# Side-chain replacements in a minibinder against a bacterial DUF3793 protein

The binder covered a surface of a bacterial DUF3793 domain-containing protein where helices flank a stretch of strand, mixing hydrophobic side chains with basic ones.

Target sequence: MSEDLLIHHCSPTLAGIKTGNLFSCACPSRKDLTRDLCRLNKKLVPKGIRVLPLRVRKGRALIYAYRPNALESDLTDHRARALLLKYGYVPENLNGCVVHLIHRLRSEGEFPHEIGLFLSYPPEDVLGFICNRACNHKCVGCWKVYGDEQAARSIFEKYEMCSKIYSRQWQQGKSIEQLTVAG

Starting binder, 65 residues: MKETKEEKFDRLSEKALEAIMEAIDMSEEEALKFMAKTEKELRKEFGEEWTDEMRRLFGMLLFGA

In silico complex, binder last:
């Protein structure tokens, strides 16, 4: 678990234009992962970012990097709140929502598609995905779009441009601290 | 000798992440009880230095209190 994985997978969150990013990585040792996450959070927590493991299983870890203030704001949306309540979340308790998500991911049932609400996906697209079981969407990028197609395409382009810029600056020797917007 | 603010955040961050790594495999009920216990232990350890800022950081790095 290293800084280059965050640059590669989480640049929009580091840049402050996305609430959170989610990615999977190899985890041969939980102790090493914990140490690596401590080192990452030492650099990123002062910038307003948290990096947490949501699941560690079969030598793989699911990593969530996010901005708690942005997530809190995203979860004030009434449609997001209604969807969260349906799946047993308490939207007023941000840390409790993250805890509940961890346990939703352990479920033997279907993958918790409401996770899109933790990743800045528009609530209408999250709901559309769930209701249509990933069919009948208007376009695809970081997520499947059921709402405003033109707005979503603009966002996908913004995220892609951000990732290219961050990857280039990382290769040129910029530190993760220099690339992370405080907020 | 007084611990710096950075050293306190490092220590809190390490303990919080260790707790998350342990709690990940617990049931939700067990995890919430474990995290509440962990917060109580850290509150005693830090004493009067346990501020609202440190509580929020702990909660963001762990299951909510």
């Amino acid at each position: 678990m290293s800084e280059d994985l965050l640059i590669h997978h989480c640049s929009p969150t580091l840049a402050g234009i996305k609430t959170g990013n989610l990615f999977s990585c190899a985890c041969p040792s939980r102790k090493d992962l914990t140490r690596d996450l401590c080192r990452l959070n030492k650099k990123l927590v002062p910038k307003g970012i948290r990096v947490l493991p949501l699941r560690v299983r079969k030598g793989r870890a699911l990593i969530y990097a996010y901005r708690p203030n942005a997530l809190e704001s995203d979860l004030t949306d009434h449609r997001a709140r209604a969807l969260l309540l349906k799946y047993g979340y308490v939207p007023e308790n941000l840390n409790g929502c993250v805890v509940h998500l961890i346990h939703r991911l352990r479920s033997e049932g279907e993958f918790p598609h409401e996770i899109g609400l933790f990743l800045s996906y528009p609530p209408e697209d999250v709901l559309g995905f769930i209701c249509n079981r990933a069919c009948n969407h208007k376009c695809v990028g970081c997520w499947k779009v059921y709402g405003d197609e033109q707005a979503a395409r603009s966002i996908f382009e913004k995220y892609e441009m951000c990732s290219k810029i961050y990857s280039r600056q990382w290769q040129q020797g910029k530190s993760i601290e220099q690339l992370t917007v405080a907020g | 000798m007084k611990e710096t603010k950075e050293e306190k955040f490092d220590r809190l961050s390490e303990k919080a992440l260790e707790a998350i790594m342990e709690a990940i495999d617990m049931s939700e009920e067990e995890a919430l009880k474990f995290m509440a216990k962990t917060e109580k232990e850290l509150r005693k350890e830090f004493g009067e230095e346990w501020t609202d800022e440190m509580r929020r950081l702990f909660g963001m790095l762990l299951f909510g209190a």

All structures and binding changes were computed by a predictive model, not measured. Each variant was built on and compared with the template, the best design so far, and its replacements were carried forward only if it did better. Residues belong to the binder unless identified as the target's.

## 1. Positions 21, 62, 63 and 64

With glutamine in place of Met21, methionine of Leu62, lysine of Phe63 and threonine of Gly64, the predicted interface became weaker. Met21, in the first helix, had rested against target Arg30, Leu33, Pro53 and Val56, while the other three, in the tail, only grazed the target. The variant could not be placed reliably, but polar glutamine may suit that largely hydrophobic patch poorly.

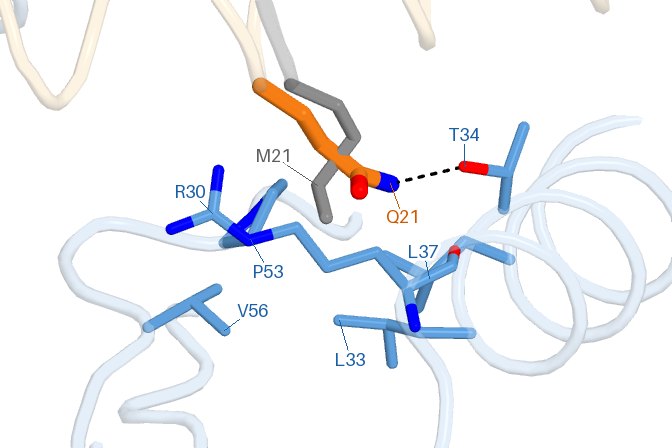
Glutamine (orange) in place of Met21 (gray), with target Arg30, Leu33 and Pro53 (blue). Here and below, any dashes link polar atoms that lie close in one sampled model; the text counts only contacts that most of the models share.

## 2. Positions 9, 24, 32 and 50

Given tyrosine in place of Phe9 and Trp50, serine of Ile24 and glutamate of Leu32, the binder was predicted to bind worse. Ile24 had lain against target Pro53, and Leu32 had brushed target Val99; neither aromatic residue had made a lasting contact. No dependable arrangement emerged, possibly because two hydrophobic positions became polar.

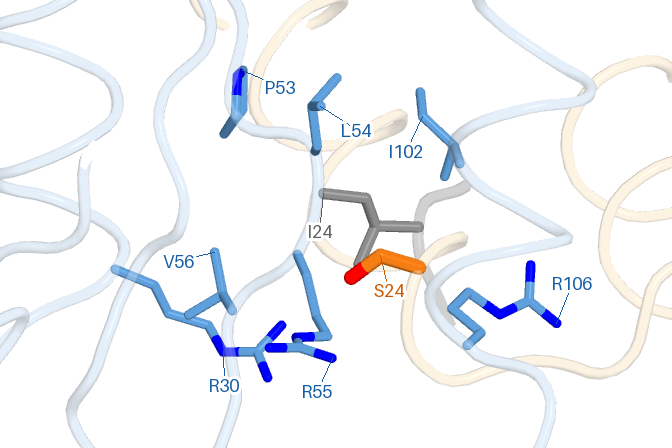
Serine in place of Ile24, with target Pro53 and Ile102.

## 3. Positions 24 and 63

When tyrosine was introduced in place of Ile24 and tryptophan of Phe63, predicted binding declined. The original residues had met target Pro53 and, faintly, target Asn95, respectively. The larger rings may have been hard to accommodate, although the complex was too uncertain to show this.

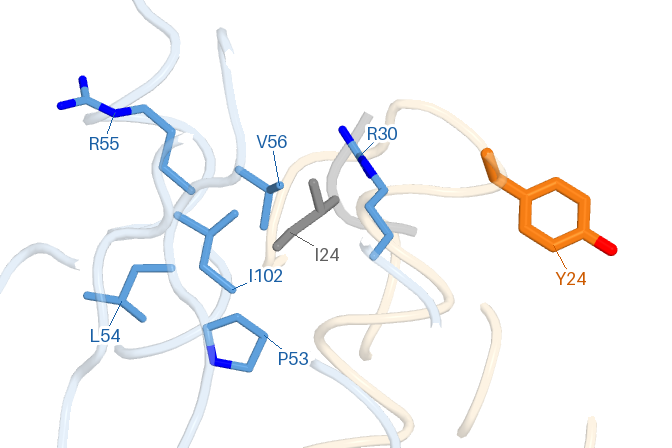
Tyrosine in place of Ile24, overlaid on the earlier pose, with target Pro53 and Val56.

## 4. Positions 57 and 63

Putting serine in place of Leu57 and isoleucine of Phe63 raised predicted binding. Ile63 settled against target Val99, whereas phenylalanine had only skimmed target Asn95. Position 57, in the third helix, stayed marginal, and Asp25 lost a backbone hydrogen bond with target Arg106. The new hydrophobic contact may explain the gain, though neither replacement was tested alone. This variant became the template.

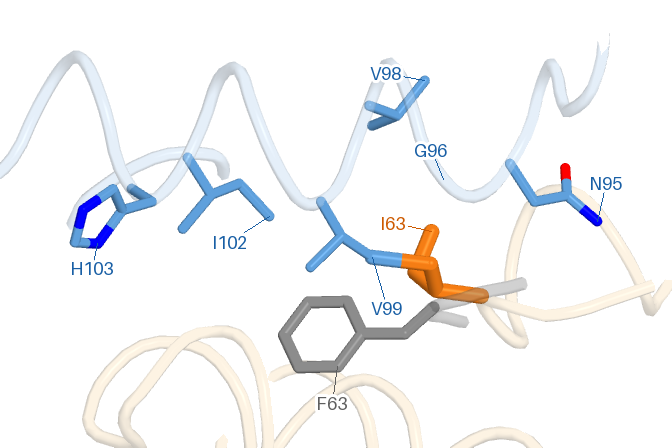
Isoleucine in place of Phe63, with target Asn95 and Val99.

## 5. Positions 56 and 60

With aspartate in place of Arg56 and glutamate of Met60, the modelled interface became far weaker. Met60 had pressed against target Arg50 and Pro68, while Arg56 was peripheral. Despite the nearby positive charge, the acidic variant found no convincing placement, suggesting that this site rewards nonpolar packing more than charge pairing.

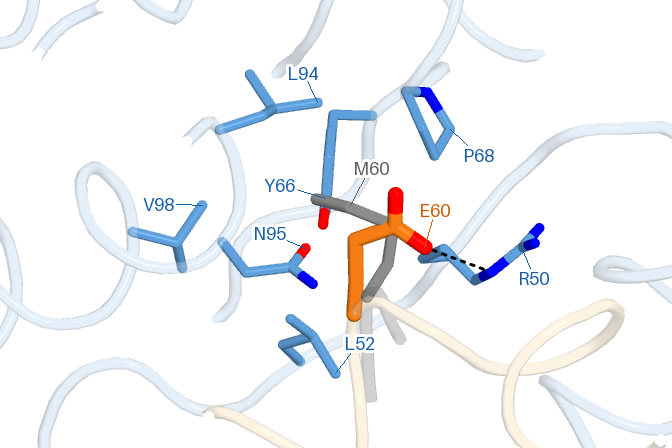
Glutamate in place of Met60, with target Arg50 and Pro68.

## 6. Positions 6, 13, 56 and 65

Carrying aspartate in place of Glu6, alanine of Ser13, glutamine of Arg56 and leucine of Ala65, the binder was expected to bind worse. The original residues had touched the target lightly at most, and the new complex was uncertain, so the contacts did not explain the decline.

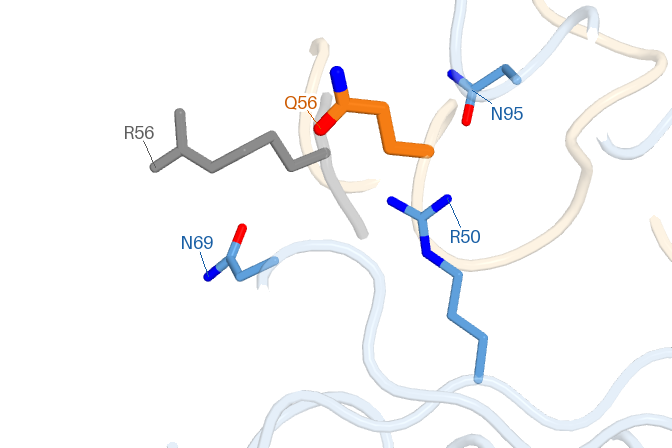
Glutamine in place of Arg56, with target Arg50 and Asn69.

## 7. Positions 28 and 63

When glycine was introduced in place of Glu28 and methionine of Ile63, computed binding declined. Glu28, in the second helix, had hydrogen-bonded to target His100 and leaned on target His103, while Ile63 had met target Val99. No reliable geometry was obtained. Glycine lacks a side chain for such interactions and may also have loosened the helix.

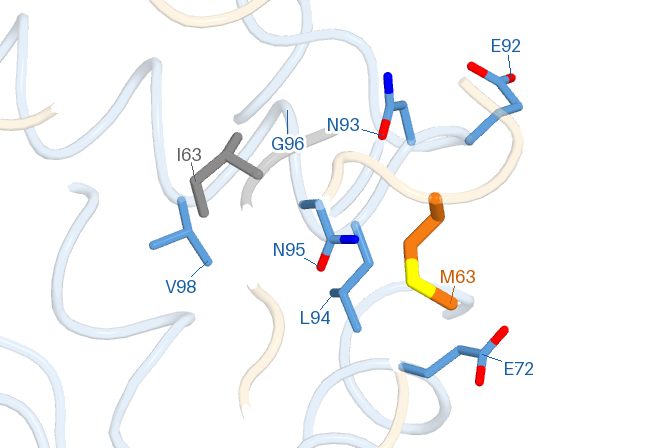
Methionine in place of Ile63, overlaid on the earlier pose, with target Asn95 and Val98.

## 8. Positions 27, 31, 32 and 62

Putting threonine in place of Ser27, leucine of Ala31, serine of Leu32 and valine of Leu62 sharply lowered predicted binding. Only Leu32 had made a substantial contact, with target Val99. Losing that hydrophobic partner may have contributed, but the binder's position was left unresolved.

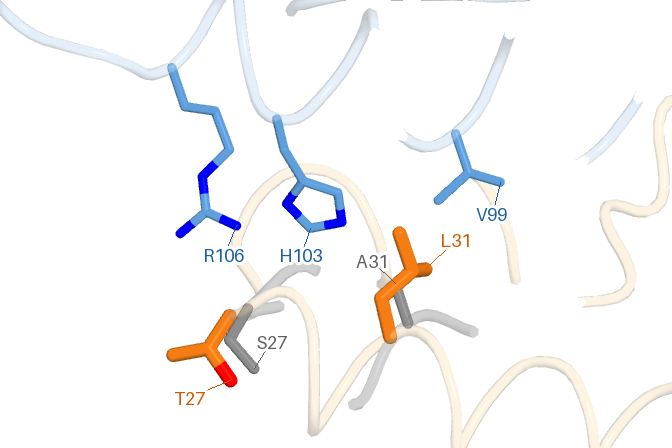
Leucine in place of Ala31 and threonine of Ser27, with target Val99, His103 and Arg106.

## 9. Positions 13, 20, 21 and 24

With tyrosine in place of Ser13 and Ile20, glutamine of Met21 and aspartate of Ile24, the predicted interface became far weaker. Ile20, Met21 and, more loosely, Ile24 had gathered around target Pro53. The variant had no trustworthy fit, plausibly because bulk, polarity and charge disrupted this aliphatic cluster.

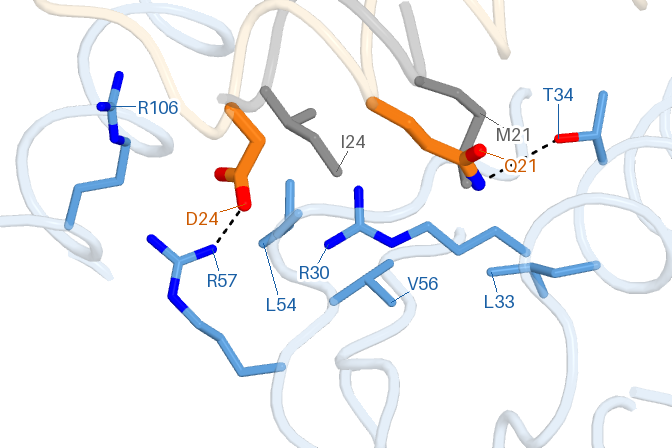
Glutamine in place of Met21 and aspartate of Ile24, with target Arg30, Leu33 and Val56.

## 10. Positions 20, 24, 34 and 57

Given alanine in place of Ile20, serine of Ile24, lysine of Phe34 and leucine of Ser57, the binder was predicted to bind far worse. Its placement was uncertain, but shorter side chains at 20 and 24 would cover target Pro53 less well. Phe34 had made no persistent target contact, so any effect there may have involved the binder's own fold.

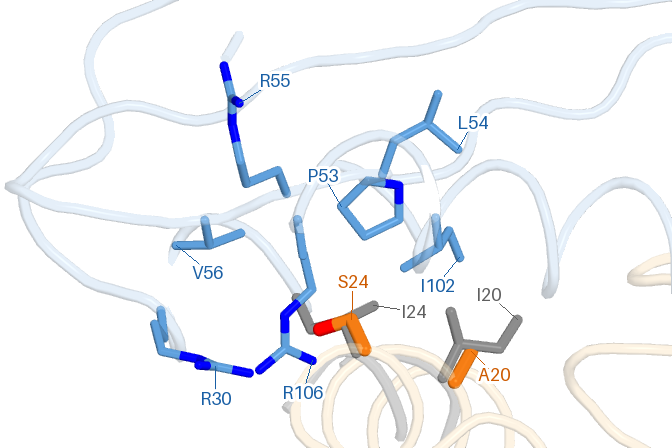
Serine in place of Ile24 and alanine of Ile20, with target Pro53 and Leu54.

## 11. Positions 56 and 57

When tyrosine was introduced in place of both Arg56 and Ser57, predicted binding improved greatly. Both positions had scarcely reached the target. Tyr56 now lay against target Val45 and hydrogen-bonded to its backbone, while Tyr57 covered target Asn41, Lys42 and Val45 and bonded to that lysine's backbone. Tyrosine probably suited this target helix by combining a broad ring with a hydroxyl. Elsewhere, Met60 gained contact with target Val45, and Asp25 recovered its bond with target Arg106. Both tyrosines entered the template.

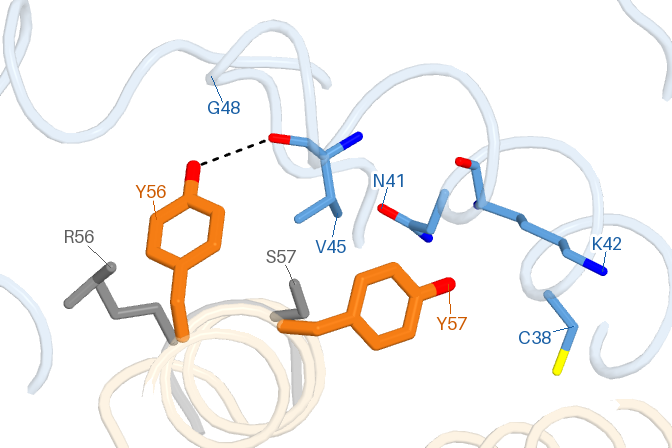
Tyrosine in place of Arg56 and Ser57, with target Asn41, Lys42 and Val45 and the old binder overlaid on the new pose.

## 12. Positions 17 and 24

Putting methionine in place of Leu17 and leucine of Ile24 lowered computed binding. Met17 retained target Leu37 and Cys38 and added target Thr34 and Pro53, but Leu24 lost target Val56. Hydrogen bonds from Asp25 to target Arg106 and from Tyr56 to target Val45 also disappeared, perhaps outweighing methionine's longer reach.

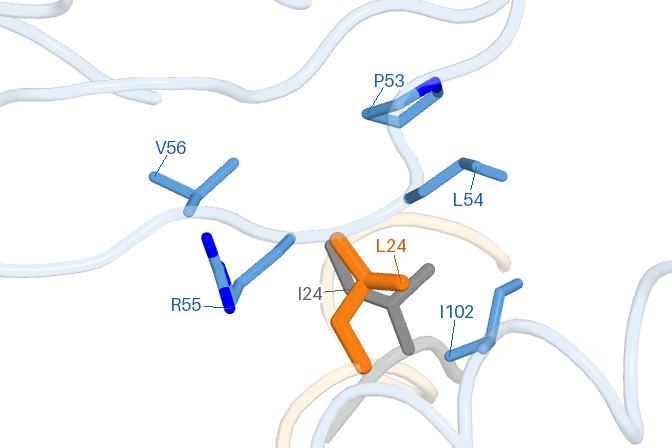
Leucine in place of Ile24, with target Pro53, Val56 and Ile102.

## 13. Positions 17, 21, 24 and 31

With methionine in place of Leu17, leucine of both Met21 and Ile24, and histidine of Ala31, the predicted interface became stronger. His31 reached target Val99 and Ile102, apparently filling space that alanine had left open. Leu21 exchanged target Leu33 for Thr34 while keeping target Pro53, and Met17 also reached that threonine. Because Met17 and Leu24 had fared worse as a pair, the gain appeared to require Leu21, His31 or both. All four entered the template.

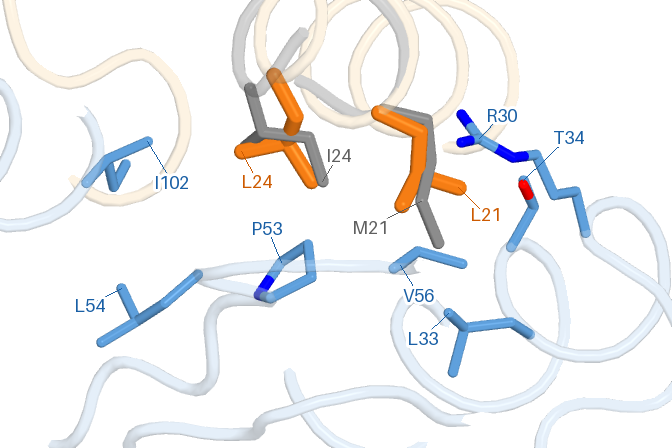
Leucine in place of Ile24 and Met21, with target Thr34, Pro53 and Ile102.

## 14. Positions 17 and 60

Carrying leucine in place of Met17 and tyrosine of Met60, the binder was expected to bind worse. Leu17 gave up target Thr34. Tyr60 preserved methionine's contacts, but Ile63 lost target Arg50, Leu52 and Val98, suggesting that the ring may have displaced the tail.

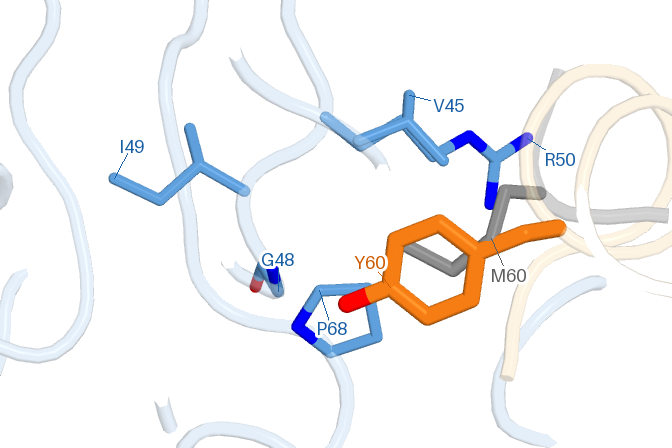
Tyrosine in place of Met60, with target Val45, Arg50 and Pro68.

## 15. Positions 21 and 24

When valine was introduced in place of Leu21 and lysine of Leu24, predicted binding declined steeply. Both leucines had touched target Pro53, and Leu24 also reached target Arg55 and Ile102. No credible complex formed in the model. Valine may have been too short, and lysine's charge ill-suited to a hydrophobic patch bordered by arginines.

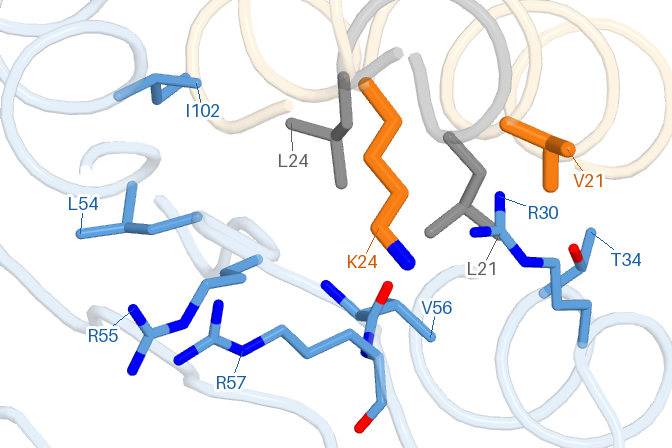
Lysine in place of Leu24 and valine of Leu21, overlaid on the earlier pose, with target Arg30, Arg55 and Ile102.

## 16. Positions 6, 28, 31 and 57

Putting alanine in place of Glu6 and His31, serine of Glu28 and valine of Tyr57 greatly lowered modelled binding. Position 6 lost its salt bridge with target Lys42, position 28 its hydrogen bond to target His100, and position 31 its packing against target Val99 and Ile102. Val57 kept none of tyrosine's contacts. The smaller side chains probably fell short of the surface, though their individual costs could not be separated.

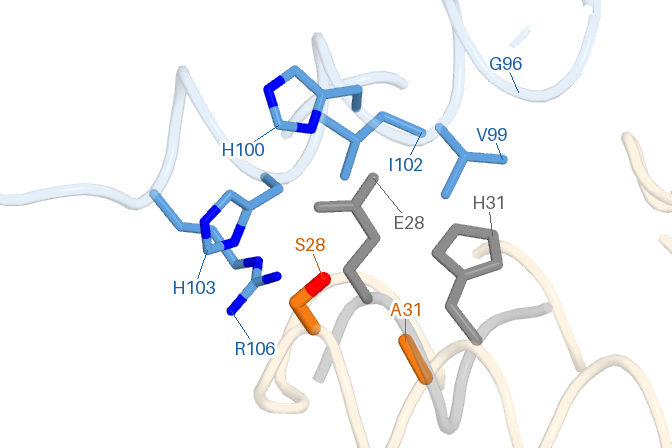
Serine in place of Glu28 and alanine of His31, with target Val99, His100 and His103.

## 17. Positions 13 and 63

With alanine in place of Ser13 and proline of Ile63, the predicted interface became weaker. Position 13 still only brushed target Cys38. Ile63 had nestled among target Arg50, Leu52, Asn95, Val98 and Val99, whereas proline merely grazed the asparagine, and Tyr56 lost its hydrogen bond. Proline's short, rigid ring was the likelier cause.

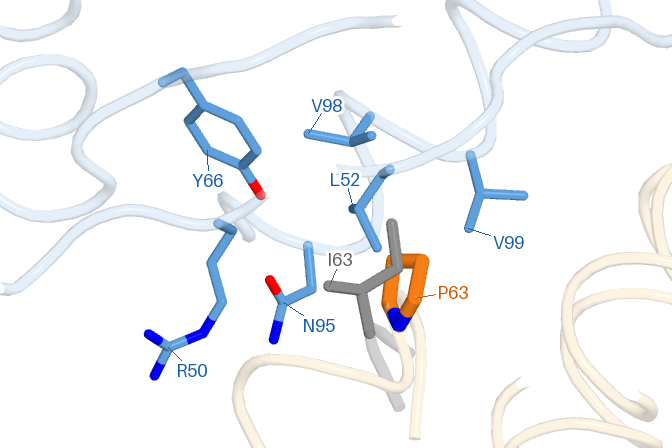
Proline in place of Ile63, with target Leu52, Asn95 and Val98.

## The best design and what the target favors

Variant 13 was the best overall, with a confidently modelled interface and far better predicted binding than the start. It carried Met17, Leu21, Leu24, His31, Tyr56, Tyr57 and Ile63.

Final sequence: MKETKEEKFDRLSEKAMEAILEALDMSEEEHLKFMAKTEKELRKEFGEEWTDEMRYYFGMLLIGA

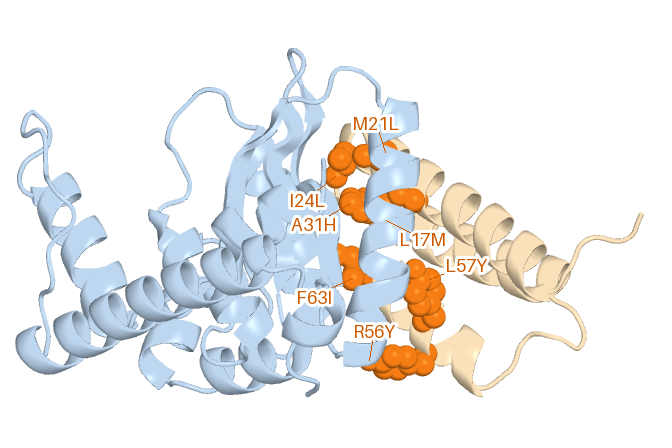
The final complex, with the target pale blue, the binder pale orange and changed side chains as orange spheres.

The predictions favored nonaromatic hydrophobic side chains at 17, 20, 21 and 24, covering target Thr34, Leu37 and the strand around target Pro53. They also favored tyrosines at 56 and 57 beside target Val45, methionine at 60 against target Arg50 and Pro68, and His31, Leu32 and Ile63 around target Val99. Acidic residues supplied polar links: Glu6 and Asp10 to target Lys42, Asp25 to target Arg30, and Glu28 to target His100.

Although replacements were always tested in groups, the predictions argued against polar or charged residues at 21, 24 and 32, an acidic pair at 56 and 60, proline at 63, and shortening the side chains at 20, 28, 31 and 57 of this design.